The target is glucose-inhibited division protein B from Nitriliruptor sp., possibly a single domain of it.

Target sequence: MWLWLVVGFASIALLGCADRSPAEVVSLADLVAEQDAYDGSTVIAEGTVQAHDEPRHFWIEDAGQHRVELFPPDAVADLVGQRIRVTGRFTFRDDRGRGIDIDDLEVLGEAPAAVAPPVAGG

Starting antibody Fv, numbered sequentially along each chain: VH: EVQLVESGGGLVQPGGSLRLSCAASGYTFSLYAINWVRQAPGKGLEWVGDIIGRRGTTNYNQNFKDRFTISRDKSKNTAYLQMNSLRAEDTAVYYCARLTVPSWGKEAEYYWGQGTLVTVSS VL: DIQMTQSPSSLSASVGDRVTITCRASESLYSRGYNYLNWFQQKPGKAPKLLIYSASSLKSGVPSRFSGSGSGTDFTLTISSLQPEDFATYYCHQDLTRKHAFGQGTKVEIK

Here is the predicted structure of the unmutated complex.
């Protein structure tokens, strides 16, 4: 048996160990476009935390205004305006929309201020 | 299994202070608020306030805002209720509770501790 | 802040009776297909136990004689045939807002 077989196994094992096939961040655009395919899956998603006052609910949003609601609300209630990365189970319901049940989250930083509407001639 | 266990209740004189503890287990502490709810003898349930586990942001019933402080220690998965300038009307069983709205199509899972009795009397 | 008003404050009933308890919220608890109204049962010396969530959804393990109805601001808890273990105090609860609120309670006593 030759050293090339040992190198071959080591290379395969190293590739397998270093394989980054772990869940990649899924764009909110893809979650919206393929919501049936992602339903029930654990995903990693990023966006800026947004809120409505009543009922009190929260979602992440991207620049294209794709939205996914977050649960439990308390996980993000003090993070409005922050960019976050969440890991959790994605669910789509025809009558409710898209949601993530958060298993873990990471704060990525504060989102830039929204562009103000054009000032009307002063 | 989610469990909440209060401790620190007892007899205290008017004007005194007492700190209650709520030890939480069986879930990711940082994702949920802990609520304090009290019940005077023969009376109804009264929400005292909450704390969000991740950042420790608090919210209070205005009746308690100046005398009661809610805090937590994430490393111990424990929330605290510090009560100062105690009065006879503060005599109650104090509960900690997780009262998080469920995600879509999910059953509500509301958790209460057993309660700890605080008696304020001369 | 949302106020919750229950009626009656107490009632006396016999085993087998139909019991109806009402709850009114000072503002609508309905949004996006969900009523943020829950019913709890509490027995002396015990923590509250959830019976009904979202106005009408029966918590698993709760007997089917308990039912909830209503939407918006007016809600009803019904016990279709009262049993000995149902003598307790019942609370409505709103979780629409972070400042949770409870009705004052309805004590159901044996006649």
């Amino acid at each position: 048996m030759w050293l090339w077989l040992v190198v071959g196994f080591a290379s395969i094992a190293l590739l397998g160990c270093a394989d980054r096939s772990p869940a990649e961040v899924v764009s909110l655009a893809d979650l919206v476009a393929e919501q049936d395919a992602y339903d029930g899956s654990t995903v990693i998603a990023e966006g800026t935390v947004q809120a409505h006052d009543e009922p009190r609910h929260f979602w992440i949003e991207d620049a294209g205004q794709h939205r996914v609601e977050l649960f439990p609300p308390d996980a993000v209630a003090d993070l409005v305006g922050q960019r976050i990365r969440v890991t959790g189970r994605f669910t789509f319901r025809d009558d409710r929309g898209r949601g993530i049940d958060i298993d873990d989250l990471e704060v990525l930083g504060e989102a830039p201020a929204a562009v103000a509407p054009p000032v009307a001639g002063g | 299994e989610v469990q909440l266990v209060e401790s620190g209740g007892g007899l205290v004189q008017p004007g005194g202070s007492l700190r209650l503890s709520c030890a939480a287990s069986g879930y990711t502490f940082s994702l949920y608020a802990i609520n304090w709810v009290r019940q005077a003898p023969g009376k109804g349930l009264e929400w005292v306030g909450d704390i969000i586990g991740r950042r420790g942001t608090t919210n209070y019933n205005q009746n308690f805002k100046d005398r009661f402080t809610i805090s937590r220690d994430k490393s111990k998965n424990t929330a605290y209720l510090q009560m100062n300038s105690l009065r006879a009307e503060d005599t109650a069983v104090y509960y900690c509770a997780r009262l998080t709205v469920p995600s879509w199509g999910k059953e509500a899972e509301y958790y209460w501790g057993q309660g700890t009795l605080v008696t304020v009397s001369s | 802040d949302i106020q919750m008003t229950q009626s009656p404050s107490s009632l006396s009933a016999s085993v087998g009776d139909r019991v109806t308890i009402t709850c009114r919220a000072s503002e609508s608890l309905y949004s996006r297909g969900y009523n943020y109204l829950n019913w709890f049962q509490q027995k002396p010396g015990k923590a509250p136990k959830l019976l009904i969530y979202s106005a009408s959804s029966l918590k698993s393990g709760v007997p089917s004689r308990f039912s909830g109805s209503g939407s918006g601001t007016d809600f009803t808890l019904t016990i279709s045939s009262l049993q000995p273990e149902d003598f307790a105090t019942y609370y409505c609860h709103q979780d629409l807002t972070r400042k949770h609120a409870f009705g004052q309670g309805t004590k159901v006593e044996i006649k």

All structures and binding changes here are computed, and none has been checked by experiment.

VH Y32H+R55K+G105S is predicted to bind far more weakly than the starting design. Originally, VH Tyr32 in CDR-H1 rests on target Pro72, VH Arg55 in CDR-H2 lies against target Asp78 and Leu79, and VH Gly105 in CDR-H3 grazes target Arg93. The mutant yields no reliable pose, so the loss cannot be traced to one edit.

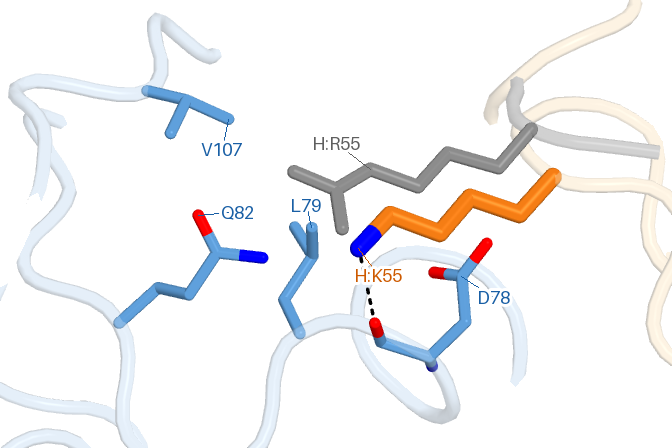
VH R55K near target Asp78 and Leu79, with the old side chain in gray, the new one in orange and target residues in blue. Each close-up shows one of several predicted models, with close polar atoms joined by dashes; the text counts only contacts that most of the models share.

With VH V101Y + VL R32W, computed binding goes up. In CDR-H3, VH Val101 only brushes target Pro73, whereas tyrosine packs against target Arg56, Phe71 and Pro73 and hydrogen-bonds to the Arg56 backbone. In CDR-L1, VL Trp32 gives up the arginine's salt bridge to target Glu69 and hydrogen bond to His57, lying against His52 and His57 instead. Added aromatic packing may outweigh those losses. This mutant becomes the working design.

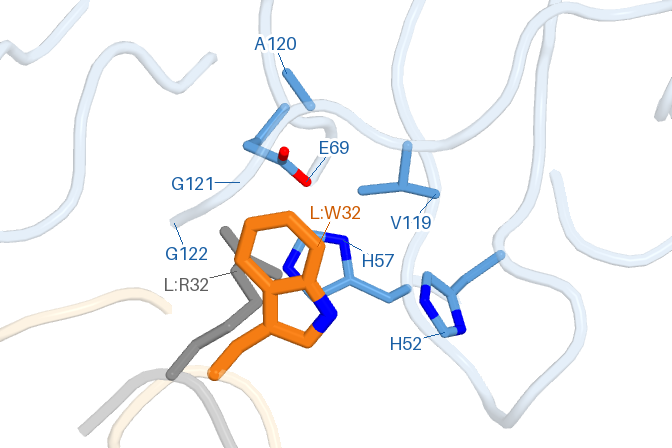
VL R32W beside target His52, His57 and Glu69.

VH L31V+G53D+R55A underperforms the working design by a wide margin in silico. In CDR-H1, VH Leu31 reaches target Ala75, Ile102 and Asp103, while the shorter valine keeps only Ala75. VH Ala55 loses most of the arginine's contact with target Asp78 and Leu79. VH Asp53 finds no stable partner and may be repelled by target Asp74 and Asp78, which the glycine skirted.

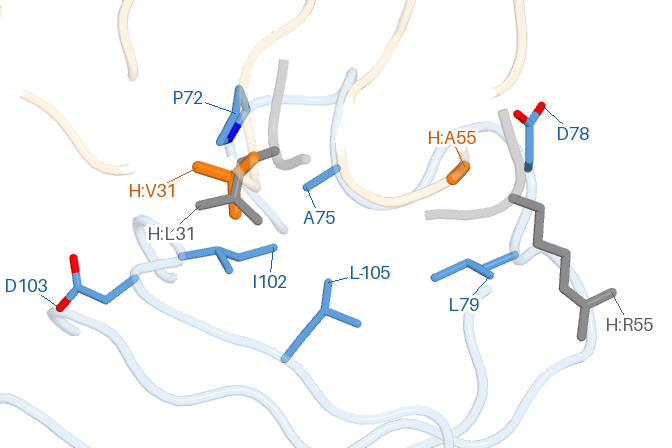
VH L31V and R55A with target Ala75, Asp78, Leu79 and Ile102.

Predicted binding is stronger for VL L96G. The CDR-L3 leucine rests on target Pro55, whereas glycine makes a backbone-to-backbone hydrogen bond with target Arg56. Removing the side chain probably lets the main chains approach, which appears to outweigh VL Trp32 leaving target His52 and VL Glu27 nearing the like-charged target Glu54. The edit joins the working design.

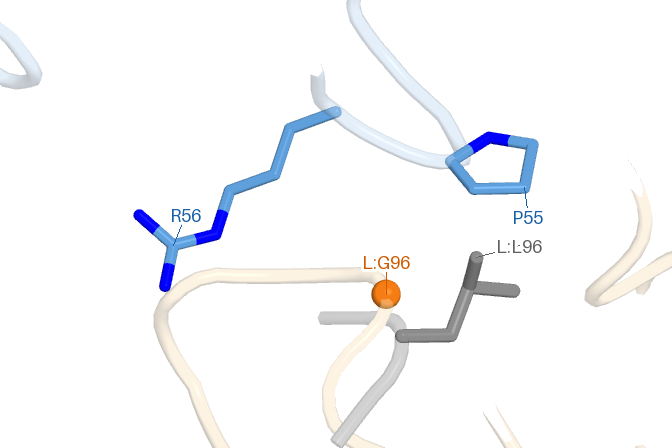
VL L96G next to target Pro55 and Arg56.

The reversion VH Y101V is predicted to bind more weakly. Valine touches target Pro73 but loses Phe71 and the hydrogen bond to the Arg56 backbone, and VH Thr100 slips off Pro73. This single edit shows that the tyrosine contributes in its own right, probably through both its ring and its hydroxyl.

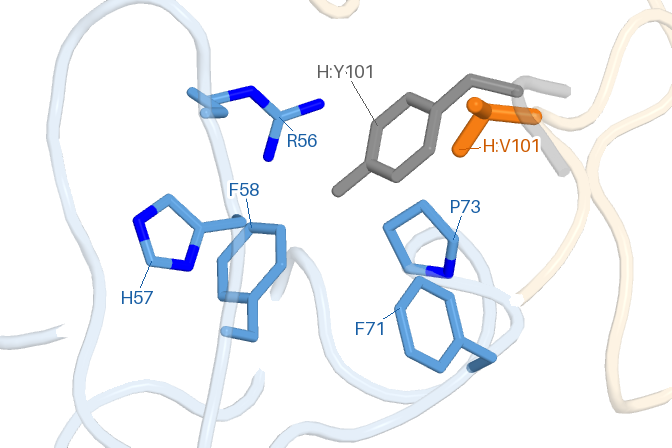
VH Y101V among target Arg56, Phe71 and Pro73.

Computed binding goes down with VH Y101L + VL S31N+Y36L. Like valine, VH Leu101 keeps only target Pro73. In CDR-L1, VL Ser31 and Tyr36 both pack on target Pro55, but asparagine merely grazes it and leucine makes no lasting contact. The bond from VL Gly96 to target Arg56 also disappears, suggesting a loosened hold on this target loop.

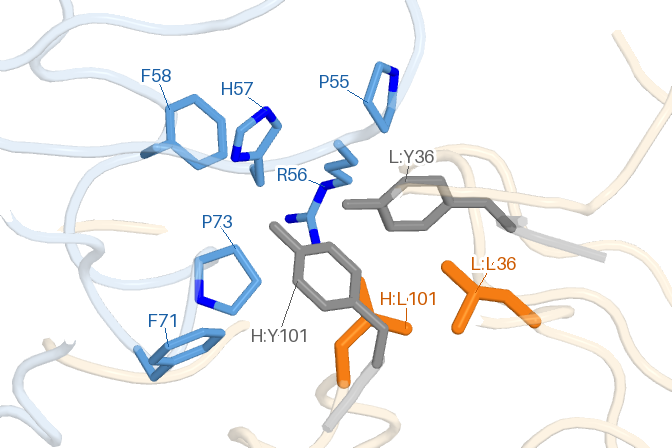
VH Y101L and VL Y36L around target Pro55, Arg56, Phe71 and Pro73.

VH L31I+I52V underperforms in silico. VH Ile31 retains the backbone hydrogen bond to target Ala75 but trades Ile102 for Pro72. In CDR-H2, either residue at VH 52 only skims target Asp74, Ala77 and Asp78. Leucine's shape may fit better at VH 31, though these small shifts do not clearly explain the result.

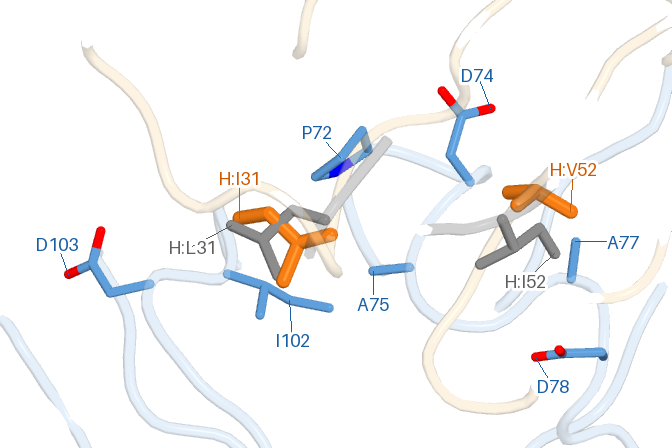
VH L31I and I52V near target Pro72, Ala75, Asp78 and Ile102.

For VH Y32D+I52R+W104E, predicted binding is much weaker, and no dependable pose emerges. In the working design, VH Trp104 in CDR-H3 spreads across target Glu69, Phe71 and Arg96 through Arg98, VH Tyr32 covers target Pro72, and VH Ile52 makes little contact. Replacing both aromatic rings with acids plausibly removes much of the packing, although the new arginine could also contribute to the loss.

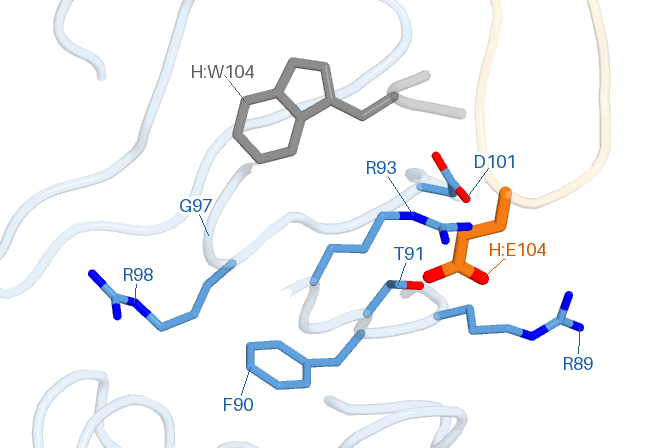
VH W104E, laid onto the earlier design's pose, near target Arg93, Gly97 and Arg98.

VL Y30G leaves computed binding about the same. This CDR-L1 tyrosine only brushes target Pro55, so losing its ring apparently costs little. The working design keeps the tyrosine.

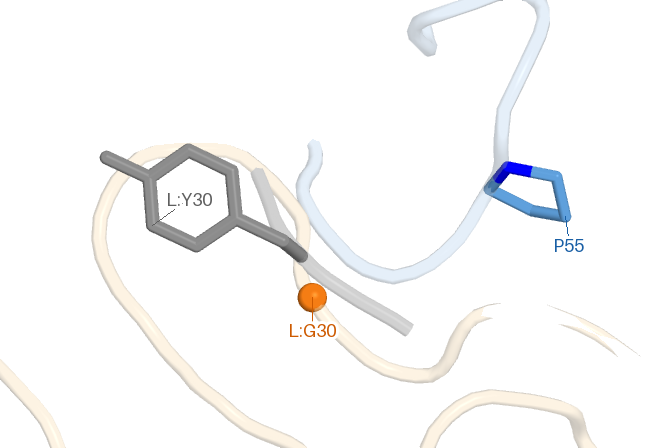
VL Y30G beside target Pro55.

VH R54A+Y101V+W104D is predicted to bind more weakly. In CDR-H2, VH Ala54 exchanges the arginine's packing on target Leu105 for contact with Leu79 and a backbone hydrogen bond to Asp78. VH Val101 again loses the tyrosine's contacts, and VH Asp104 retains only target Arg96 from the tryptophan's broad footprint. Since the valine edit is unfavorable alone, the cost of the others is uncertain.

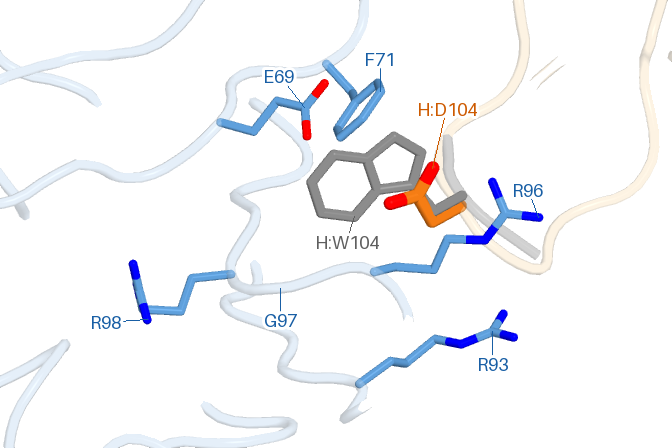
VH W104D facing target Glu69, Phe71 and Arg96.

VH T100S+G105S + VL S28Y outperforms the working design in silico and replaces it. Where glycine had no stable contact, VH Ser105 packs on target Thr91 and hydrogen-bonds to Asp101. Neighboring VH Trp104 gains a hydrogen bond to Thr91 and packing on Arg93 and Gly99, while VH Lys106 loses its salt bridge to Asp101. VH Ser100 gives up the threonine's packing on target Pro72 through Asp74 and its bond to Asp74. VL 28, in CDR-L1, just grazes target Pro55 before and after. The contacts point toward VH Ser105, but it is not tested alone.

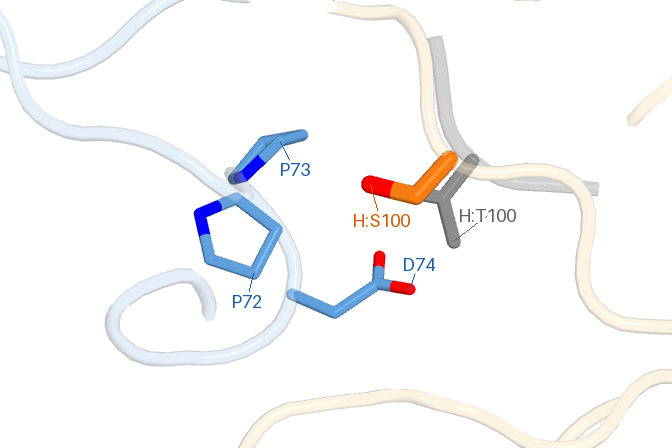
VH T100S alongside target Pro72, Pro73 and Asp74.

Computed binding goes down sharply with VH R55I+P102V + VL G96F. VL Phe96 packs on target Glu54 and Pro55 but forfeits the glycine's backbone bond to Arg56. VH Ile55 keeps target Asp78 and loses Leu79, while VH 102 in CDR-H3 stays in marginal contact with target Phe71. Hydrogen bonds from VH Thr57, Tyr101 and Trp104 also vanish, suggesting a wider disturbance that a new salt bridge from VH Arg54 to target Asp78 does not offset.

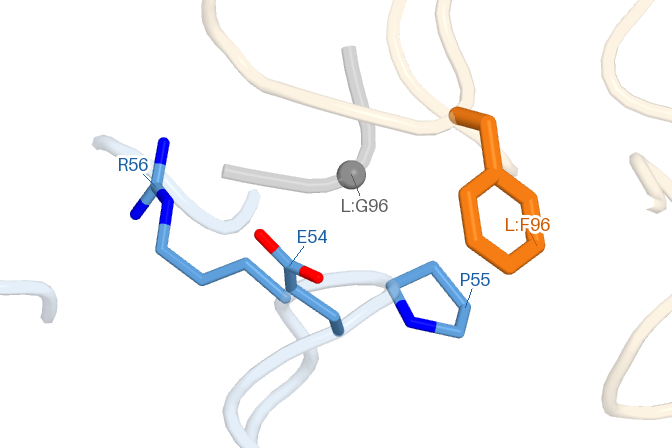
VL G96F against target Glu54, Pro55 and Arg56.

Predicted binding is weaker for VH R54L. Leucine packs on target Leu105 as arginine does, so the local contact does not explain the result. Farther off, some contacts form, but VH Ala33 loses its backbone bond to target Asp74 and VH Tyr101 leaves target Phe71. Arginine's charge may suit this acidic region better.

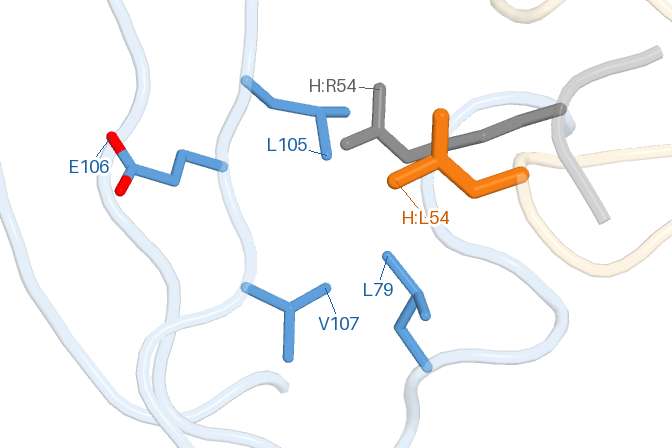
VH R54L near target Leu79, Leu105 and Glu106.

VH S100D+S105G underperforms in silico. VH Asp100 packs more closely than serine on target Pro72 through Asp74 and bonds to the Asp74 backbone, but brings like charges together. VH Gly105 loses the serine's contacts with target Thr91 and Asp101, and VH Trp104 loses Thr91 and Arg93, although the VH Lys106 salt bridge returns. Either edit could be responsible.

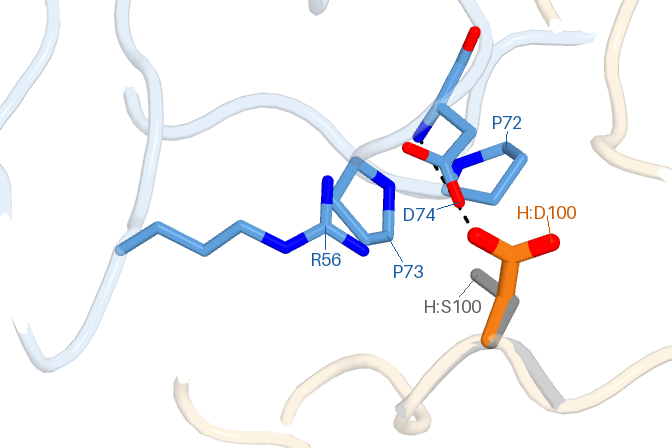
VH S100D beside target Pro72, Pro73 and Asp74.

With VH R54Y+Y101M + VL Y30F, computed binding goes down. VH Tyr54 keeps target Leu105, adds Leu79 and Val107, and bonds through its backbone to Asp78. However, VH Met101 only skims target Arg56 and Pro73, and VL Phe30 loses a marginal contact with target Pro55. Losing VH Tyr101 again may outweigh the added packing.

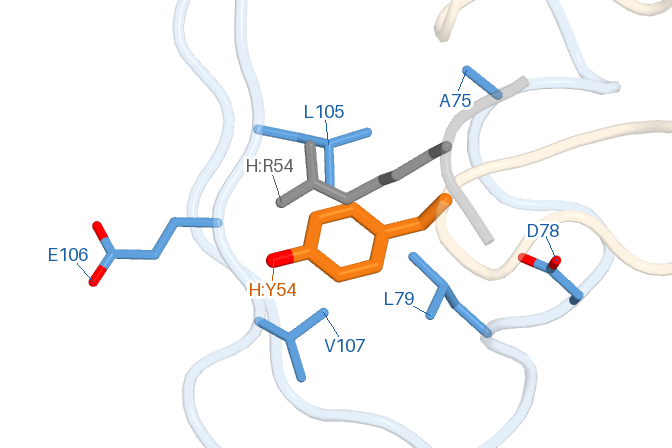
VH R54Y among target Asp78, Leu79, Leu105 and Val107.

The best design carries VH T100S+V101Y+G105S + VL S28Y+R32W+L96G and is predicted to bind far more tightly than the start, with a confidently modelled interface.

Final sequence: VH: EVQLVESGGGLVQPGGSLRLSCAASGYTFSLYAINWVRQAPGKGLEWVGDIIGRRGTTNYNQNFKDRFTISRDKSKNTAYLQMNSLRAEDTAVYYCARLSYPSWSKEAEYYWGQGTLVTVSS VL: DIQMTQSPSSLSASVGDRVTITCRASEYLYSWGYNYLNWFQQKPGKAPKLLIYSASSLKSGVPSRFSGSGSGTDFTLTISSLQPEDFATYYCHQDGTRKHAFGQGTKVEIK

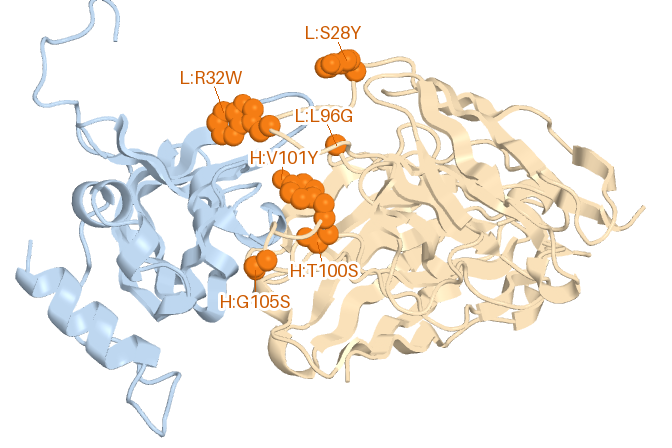
The final complex, with the target in pale blue, the binder in pale orange and side chains that differ from the start as orange spheres.

The predictions favor an aromatic CDR-H3, with VH Tyr101 spanning target Arg56, Phe71 and Pro73, and VH Trp104 covering Glu69, Phe71 and the stretch from Arg93 to Gly99. Small hydroxyl side chains at VH 103 and 105 hydrogen-bond to target Asp101. Glycine is preferred at VL 96, where it meets the target Arg56 backbone, while VL Trp32 and Tyr36 pack on target His57 and Pro55. VH Leu31, Tyr32, Arg54 and Arg55 are worth keeping against the target surface from Pro72 to Leu79 and Ile102 to Leu105.

The single edits support VH Tyr101, VH Arg54 and VL Gly96 most directly, and show that VL 30 can do without its ring. The predictions disfavor aliphatic residues at VH 101 and bulk at VL 96. On the less certain evidence of combined edits, they also disfavor acids at VH 104 or close to target Asp74 and Asp78.